The target is diphthamide biosynthesis protein 3 from Clupeocephala, a group of bony fishes, and the sequence used here may be just one domain of it: MSVFHDEVEIEDFEFDEETESFYFPCPCGDRFIITKEDLENGEEVATCPSCSLIVKVIYDKVGGVWFWTTHRGPAGLGSLSDP

The site is a set of acid-rich strands, with a little helix and neighboring loops, that also exposes aromatic and proline side chains. The starting design is a 68-residue minibinder: PSPEEDERIYRRYYPEIKRIIDEIARRKGEELARRMWEKVDRWRARRGPVPEEALYRYILERLRRAAQ

Backbone model:
Amino acid sequence: MSVFHDEVEIEDFEFDEETESFYFPCPCGDRFIITKEDLENGEEVATCPSCSLIVKVIYDKVGGVWFWTTHRGPAGLGSLSDP
Amino acid sequence: PSPEEDERIYRRYYPEIKRIIDEIARRKGEELARRMWEKVDRWRARRGPVPEEALYRYILERLRRAAQ
């Protein structure tokens, strides 16, 4: 099992709406990738498609929902809270 | 590459690494600066199959972001 090259906070990743994925530069010249769906499922590993490096993604998993980046209260925890 | 060559490349980047970490110490505190040195050691130990030059550019970018 590989060890994490780095630990990166989710707010340092760049989100791409078209792929619904978070990206962060890899030393190899490509990017580490983790999908929004994977984060919502509690996944912590972003992988690089070009090399074997992985990074641990640091984020809050309150109630199984990615919380920290919404900047809103309970209504911002996803559609479950919307009126 | 040999251990001596790895160390030579590190020595080339060390002044810039130190300058940024010293700035972190001044702006954000000694504890964060100490953690940054620990991260540099871990990044070097966990470099994977990438060239040293790419590793150190990555390290510098991470440190610059931490200094902001």

All structures and binding changes below are computed, and none has been measured. Each trial makes one or more swaps in the parent sequence, meaning the best design so far.

Trial 1, P49G, is expected to enhance affinity. Pro49, in a binder loop, rests against target Leu53. Glycine makes no lasting contact there, but the binder's neighboring Val50 picks up Leu53, so the added flexibility may let this loop settle differently. The variant becomes the parent sequence.

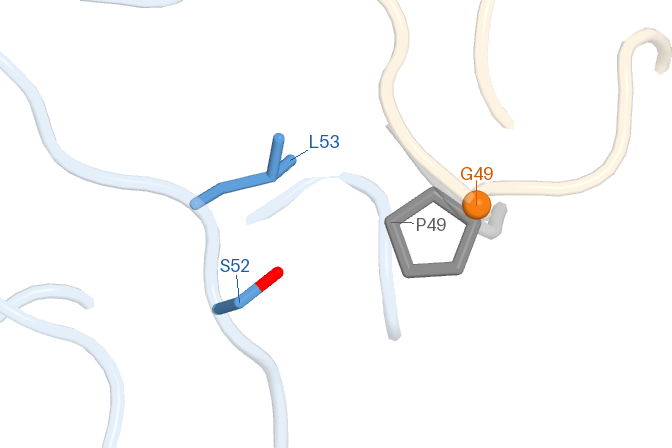
P49G beside target Ser52 and Leu53, with the old side chain in gray, the new one in orange and target residues in blue. These views use one predicted model apiece and draw its polar contacts as dashes; the text goes by what most predictions agree on, which may be fewer bonds.

Trial 2 is Y58F, and the predicted effect is strongly negative. Tyr58 on binder helix 3 lies against target His5, Asp6, Phe24 and Pro27, and hydrogen bonds to Asp6. Phenylalanine keeps the ring and drops only the hydroxyl, yet no reliable binding arrangement is found. That suggests the bond to Asp6 is a key part of what tyrosine supplies.

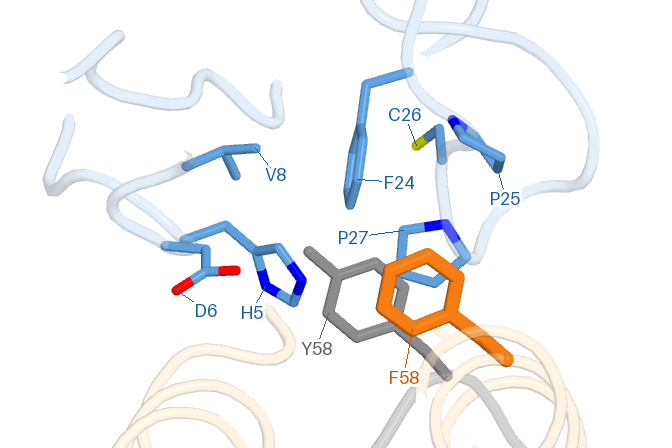
Y58F among target His5, Asp6, Phe24 and Pro27.

In trial 3, W43F is predicted to destabilize the complex severely. Tryptophan at this position on binder helix 2 touches target His5 and Asp6 and donates a hydrogen bond to Asp6. Phenylalanine is smaller and has no donor, and the variant cannot be placed with confidence. This parent sequence seems to depend on the indole's bond, its bulk, or both.

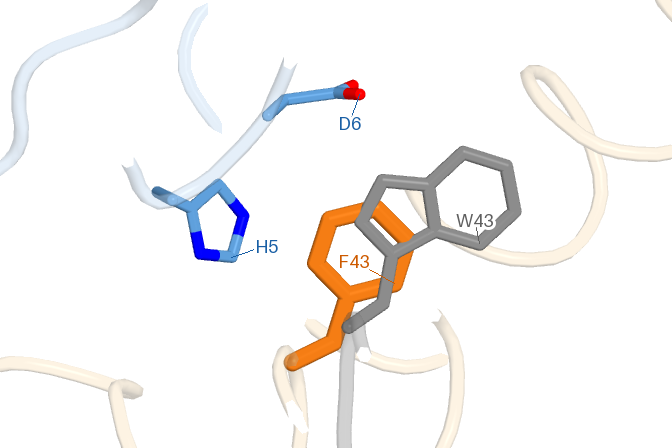
W43F next to target His5 and Asp6.

Trial 4, R46S+L55Y+R62I, comes out far behind in the prediction. The binder's loop residue Arg46 touches target Val3 and bonds through its backbone to His5, which binder Leu55 only grazes. On helix 3, binder Arg62 forms a salt bridge with target Asp6, bonds to the Glu7 backbone and leans on Phe24. The variant has no convincing bound structure. Removing positive charge beside an acidic strand is a plausible cause, though the swaps cannot be judged separately.

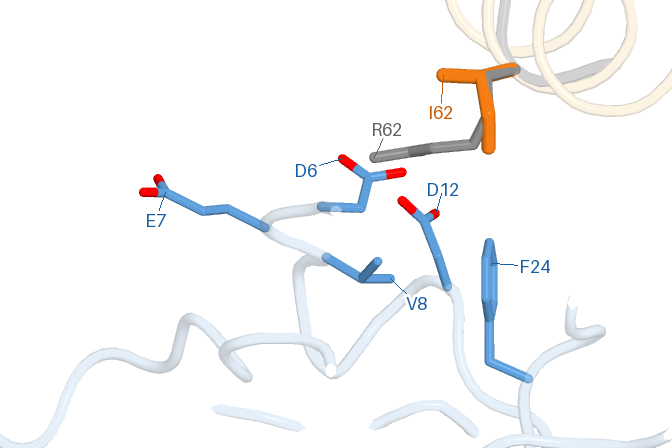
R62I overlaid on the parent's pose, near target Asp6, Glu7 and Phe24.

Trial 5 tests E61L, which is expected to reduce affinity. Glu61 on binder helix 3 has no stable partner on the target, whereas leucine reaches target Pro25. The contacts don't explain the loss, but they do show that an added hydrophobic contact need not improve a design.

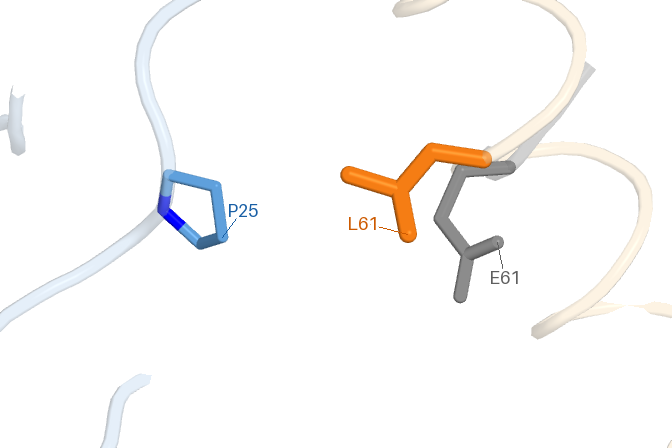
E61L beside target Pro25.

For trial 6, A54R+Y58F+R65A is predicted to be highly deleterious. All are on binder helix 3, where Ala54 brushes target Pro27, Tyr58 bonds to target Asp6 and Arg65 pairs with target Asp12. No dependable pose remains. Y58F was very damaging alone and could account for this, so little can be concluded about the other swaps.

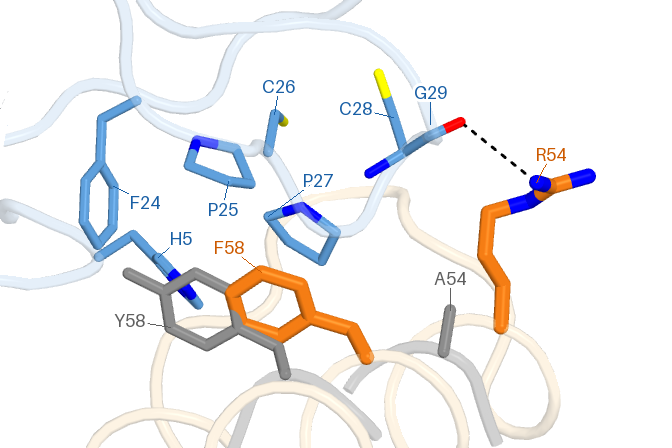
Y58F and A54R near target His5, Phe24, Pro27 and Cys28.

Trial 7 combines R47H+G48R+R62N, with a strongly negative predicted effect. In the binder loop, Arg47 skims target His5 and Leu53, and Gly48 skims that same leucine. Binder Arg62 is much more involved, and a short, neutral asparagine cannot reproduce its salt bridge to target Asp6. That may be why the binder's placement becomes uncertain, although the loop swaps could also contribute.

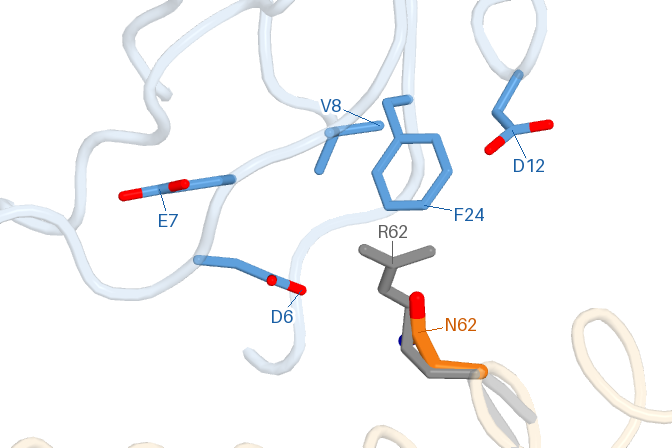
R62N overlaid on the parent's pose, with target Asp6, Glu7 and Phe24.

Trial 8 combines L32K+W43F+R62A, with a positive predicted effect. On binder helix 2, Leu32 had no consistent contact, while Lys32 forms salt bridges with target Glu9 and Asp12. Binder Phe43 still lies against target His5 and Asp6, without the hydrogen bond, and binder Ala62 keeps only the contact with target Phe24.

The binder also shifts its position. Its Arg35 now pairs with target Glu9 and its Lys39 packs against and pairs with target Asp6, while its Arg46 gives up target Val3 and the earlier backbone bond to His5. Helix 2 appears to take over the job of matching the target's acids, which could explain why W43F is tolerated here after doing so poorly alone. All three swaps are carried into the new parent sequence.

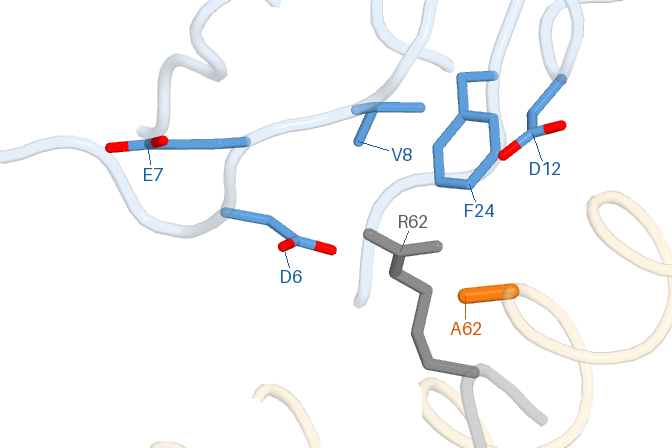
R62A near target Asp6, Glu7, Asp12 and Phe24.

Trial 9, the reversion A62R, is expected to reduce affinity sharply. Binder Ala62 sits against target Phe24, and restoring arginine leaves no trustworthy pose. With binder Lys39 now serving target Asp6, a long cation at position 62 may be crowded or repelled. A residue that was well connected in one arrangement can be a liability in another.

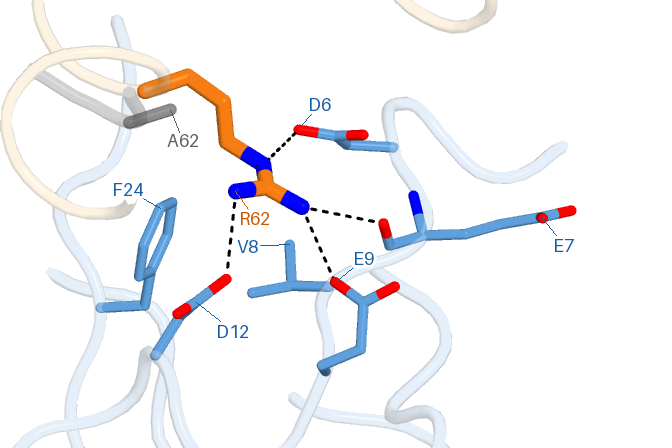
A62R near target Asp6, Glu7, Glu9 and Phe24.

Trial 10, the reversion G49P, is predicted to stabilize the complex. Gly49 in the binder loop has no persistent contact, and proline only just reaches target Leu53, so direct packing explains little. A stiffer loop may suit the shifted pose, where flexibility suited the earlier one. Pro49 goes back into the parent sequence.

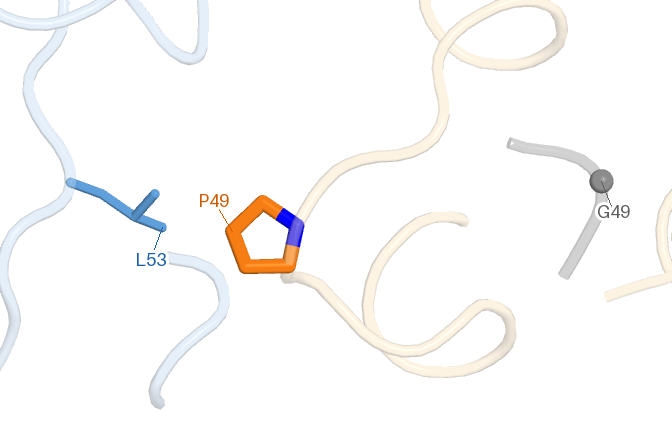
G49P beside target Leu53, with the old binder overlaid on the new pose.

In trial 11, F43K+R46Q+V50M is predicted to be very deleterious. In the parent, binder Phe43 covers target His5 and Asp6, binder Arg46 bonds to the backbone of target Phe4 and His5, and binder Val50 meets target Pro27. The variant finds no clear way to sit on the target. An aromatic ring, a charged donor and a compact hydrophobe all change at once, so the blame cannot be assigned.

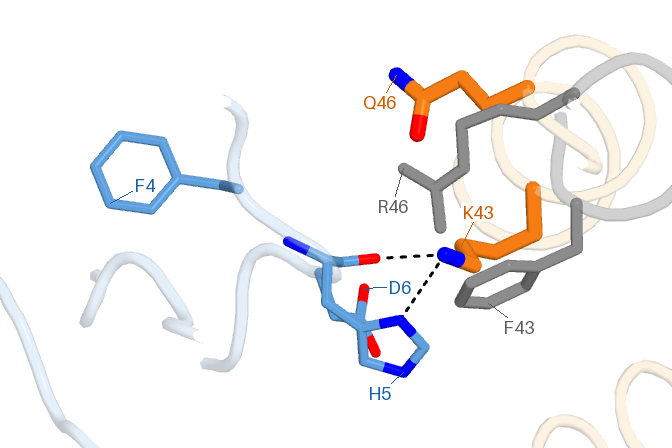
F43K and R46Q beside target Phe4, His5 and Asp6.

With R46Y, trial 12 comes out a long way behind in the prediction. Tyrosine trades the loop arginine's hydrogen bonds to the target backbone for packing against target Phe4. The binder moves, and its Phe43 and Tyr58 both leave target His5 and pick up Phe4. Arginine's bonds probably help hold those rings in register.

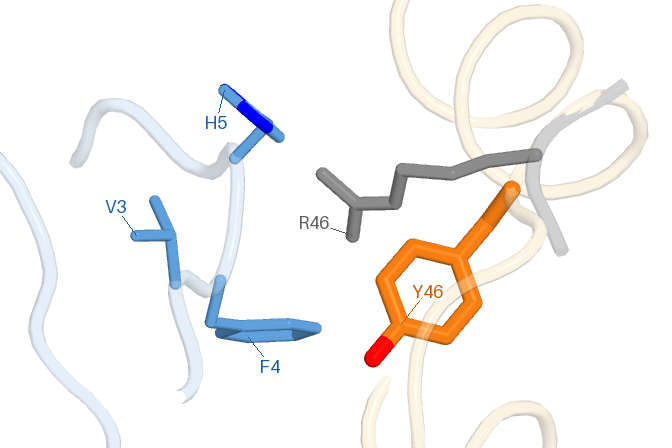
R46Y with target Val3, Phe4 and His5.

Trial 13 tries E61L in the current parent sequence, and it is predicted to be about neutral. Binder Glu61 now already touches target Pro25, and leucine does the same. The carbon portion of glutamate may supply all the packing that is useful here. Glu61 stays.

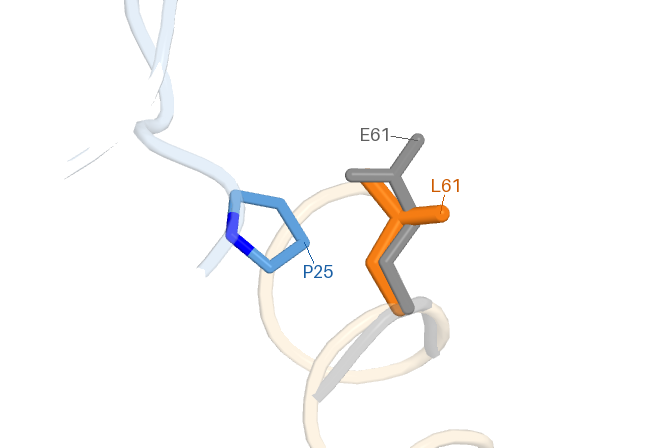
E61L next to target Pro25.

Trial 14 makes the reversion K32L, which is expected to reduce affinity greatly. Binder Lys32 forms salt bridges with target Glu9, Glu11 and Asp12. Leucine offers that acidic cluster nothing, and the complex is no longer modelled with confidence. This isolates one swap from trial 8 and shows that the current design relies on it.

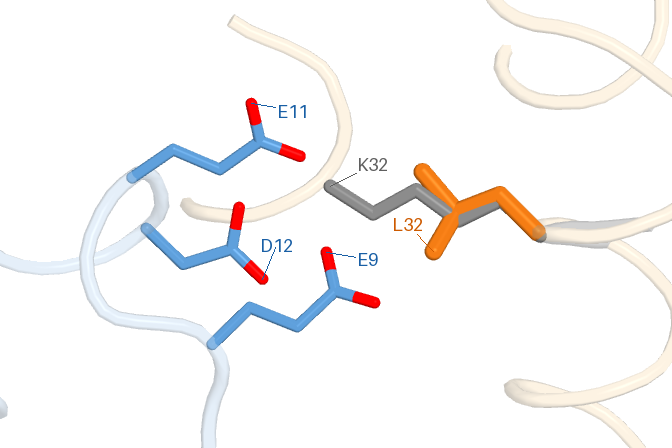
K32L overlaid on the parent's pose, facing target Glu9, Glu11 and Asp12.

For trial 15, K39M+V50Y+E61D, the predicted effect is large and negative. Binder Lys39 lies along target Asp6, pairs with its charge and bonds to the Glu7 backbone, while binder Val50 and Glu61 touch target Pro27 and Pro25, respectively. No credible pose emerges. Methionine's lack of charge is a likely factor, but the bulkier tyrosine or shorter aspartate may also fit poorly.

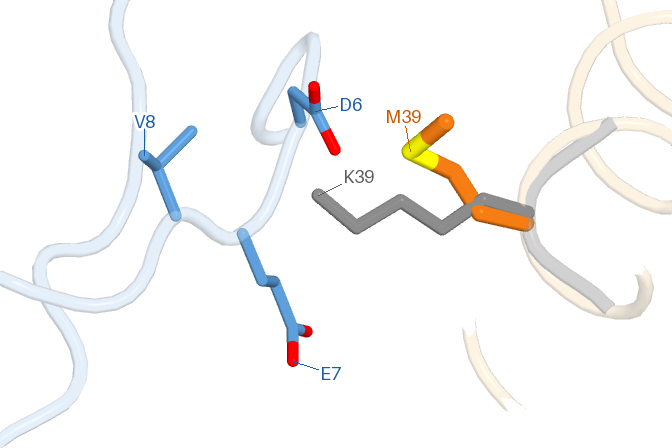
K39M overlaid on the parent's pose, by target Asp6, Glu7 and Val8.

V50D, in trial 16, is predicted to destabilize the complex substantially. The loop valine gives target Pro27 a nonpolar partner, whereas aspartate makes no sustained contact. The pose moves, and binder Arg65 loses its bond to the backbone of target Tyr23. A carboxylate presumably prefers water to a proline ring, and the disturbance seems to spread across the interface.

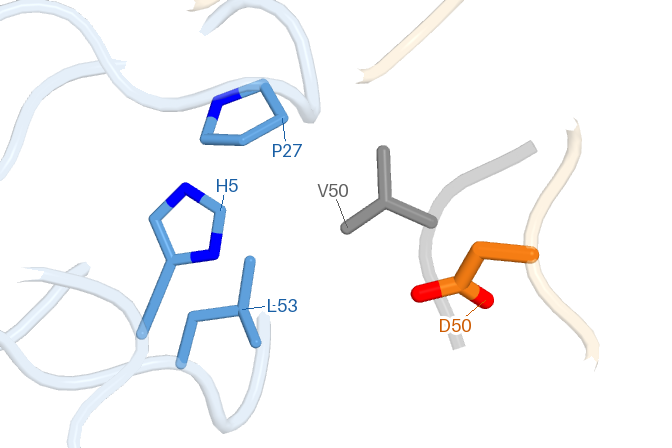
V50D near target His5, Pro27 and Leu53.

Trial 17 is R65D, and it comes out far behind in the prediction. From helix 3, binder Arg65 pairs with target Glu14, bonds to the Tyr23 backbone and stretches over Phe24 and Pro25. With aspartate, the binder has no well-defined placement. It is probably too short for the packing, cannot donate that bond and brings negative charge toward an acid.

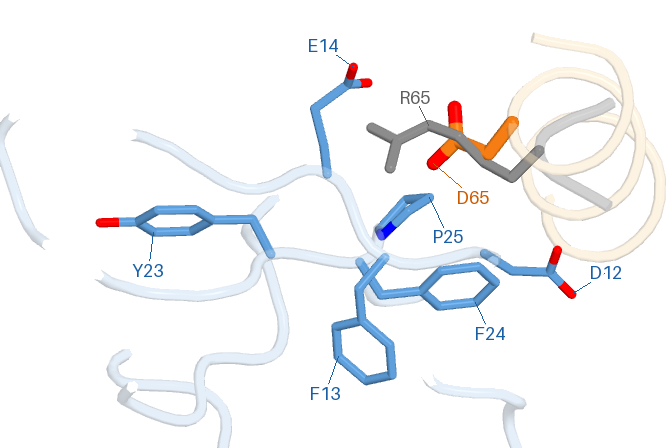
R65D among target Glu14, Tyr23, Phe24 and Pro25.

In trial 18, K39R has a strongly negative predicted effect. Arginine on helix 2 keeps the salt bridge to target Asp6 but loses lysine's packing there and its bond to the Glu7 backbone. Binder Glu61 also lets go of target Pro25, and binder Arg65 of the target Tyr23 backbone. Charge alone seems insufficient, perhaps because the broad guanidinium group cannot sit where lysine's small tip does.

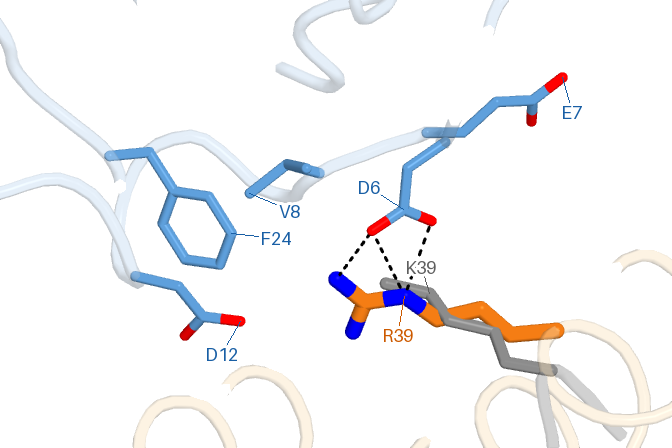
K39R beside target Asp6, Glu7 and Val8.

Trial 19, K39I, is predicted to be severely deleterious. Isoleucine is short, branched and uncharged, so it can make neither lysine's salt bridge to target Asp6 nor its bond to the Glu7 backbone, and no reliable complex results. Together with the arginine swap, this suggests that the position needs both lysine's charge and its shape.

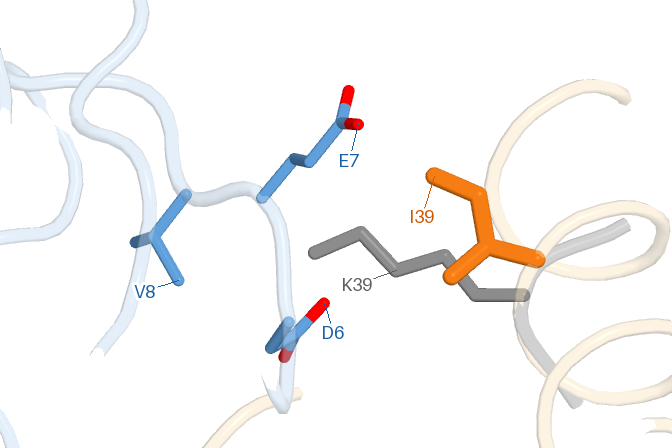
K39I overlaid on the parent's pose, by target Asp6, Glu7 and Val8.

The best design overall is the parent sequence from trial 10: PSPEEDERIYRRYYPEIKRIIDEIARRKGEEKARRMWEKVDRFRARRGPVPEEALYRYILEALRRAAQ

Because position 49 returns to proline, it differs from the start only by L32K+W43F+R62A. It comes out far ahead of the starting design in the prediction, and its interface is modelled with confidence.

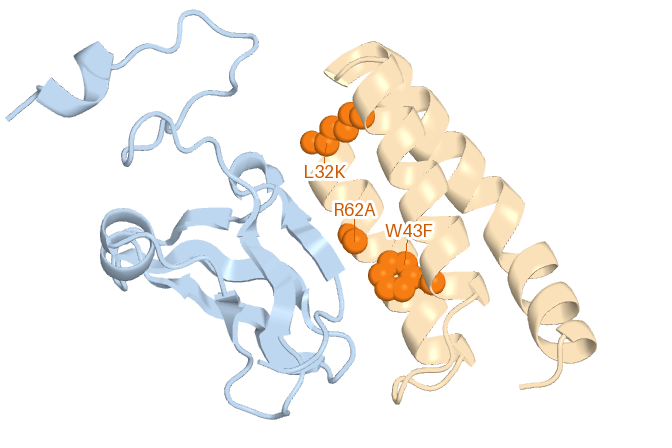
The whole final complex, with the target in pale blue, the binder in pale orange and side chains that differ from the start as orange spheres.

Against this target, the predictions favor a line of positive charge along binder helix 2: Lys32 for target Glu9, Glu11 and Asp12, Arg35 for target Glu9, and specifically lysine at 39 for target Asp6 and the Glu7 backbone. Next to that, they favor aromatic rings over target His5 and Asp6, from binder Phe43 and from Tyr58 with its hydroxyl. Binder arginines at 46 and 65 hold the target's backbone, with Arg65 also reaching target Glu14. Small nonpolar side chains complete the fit, with binder Val50 on target Pro27 and binder Ala62 on target Phe24.

The predictions argue against acids at binder positions 50 and 65, hydrophobic replacements for the lysines at 32 and 39, tyrosine at 46, and arginine at 62 once helix 2 engages the acidic strand. Leucine at 61 brings no gain. The preferred residues at 43, 49 and 62 depend on the rest of the design, so such swaps are worth retesting whenever the modelled pose moves.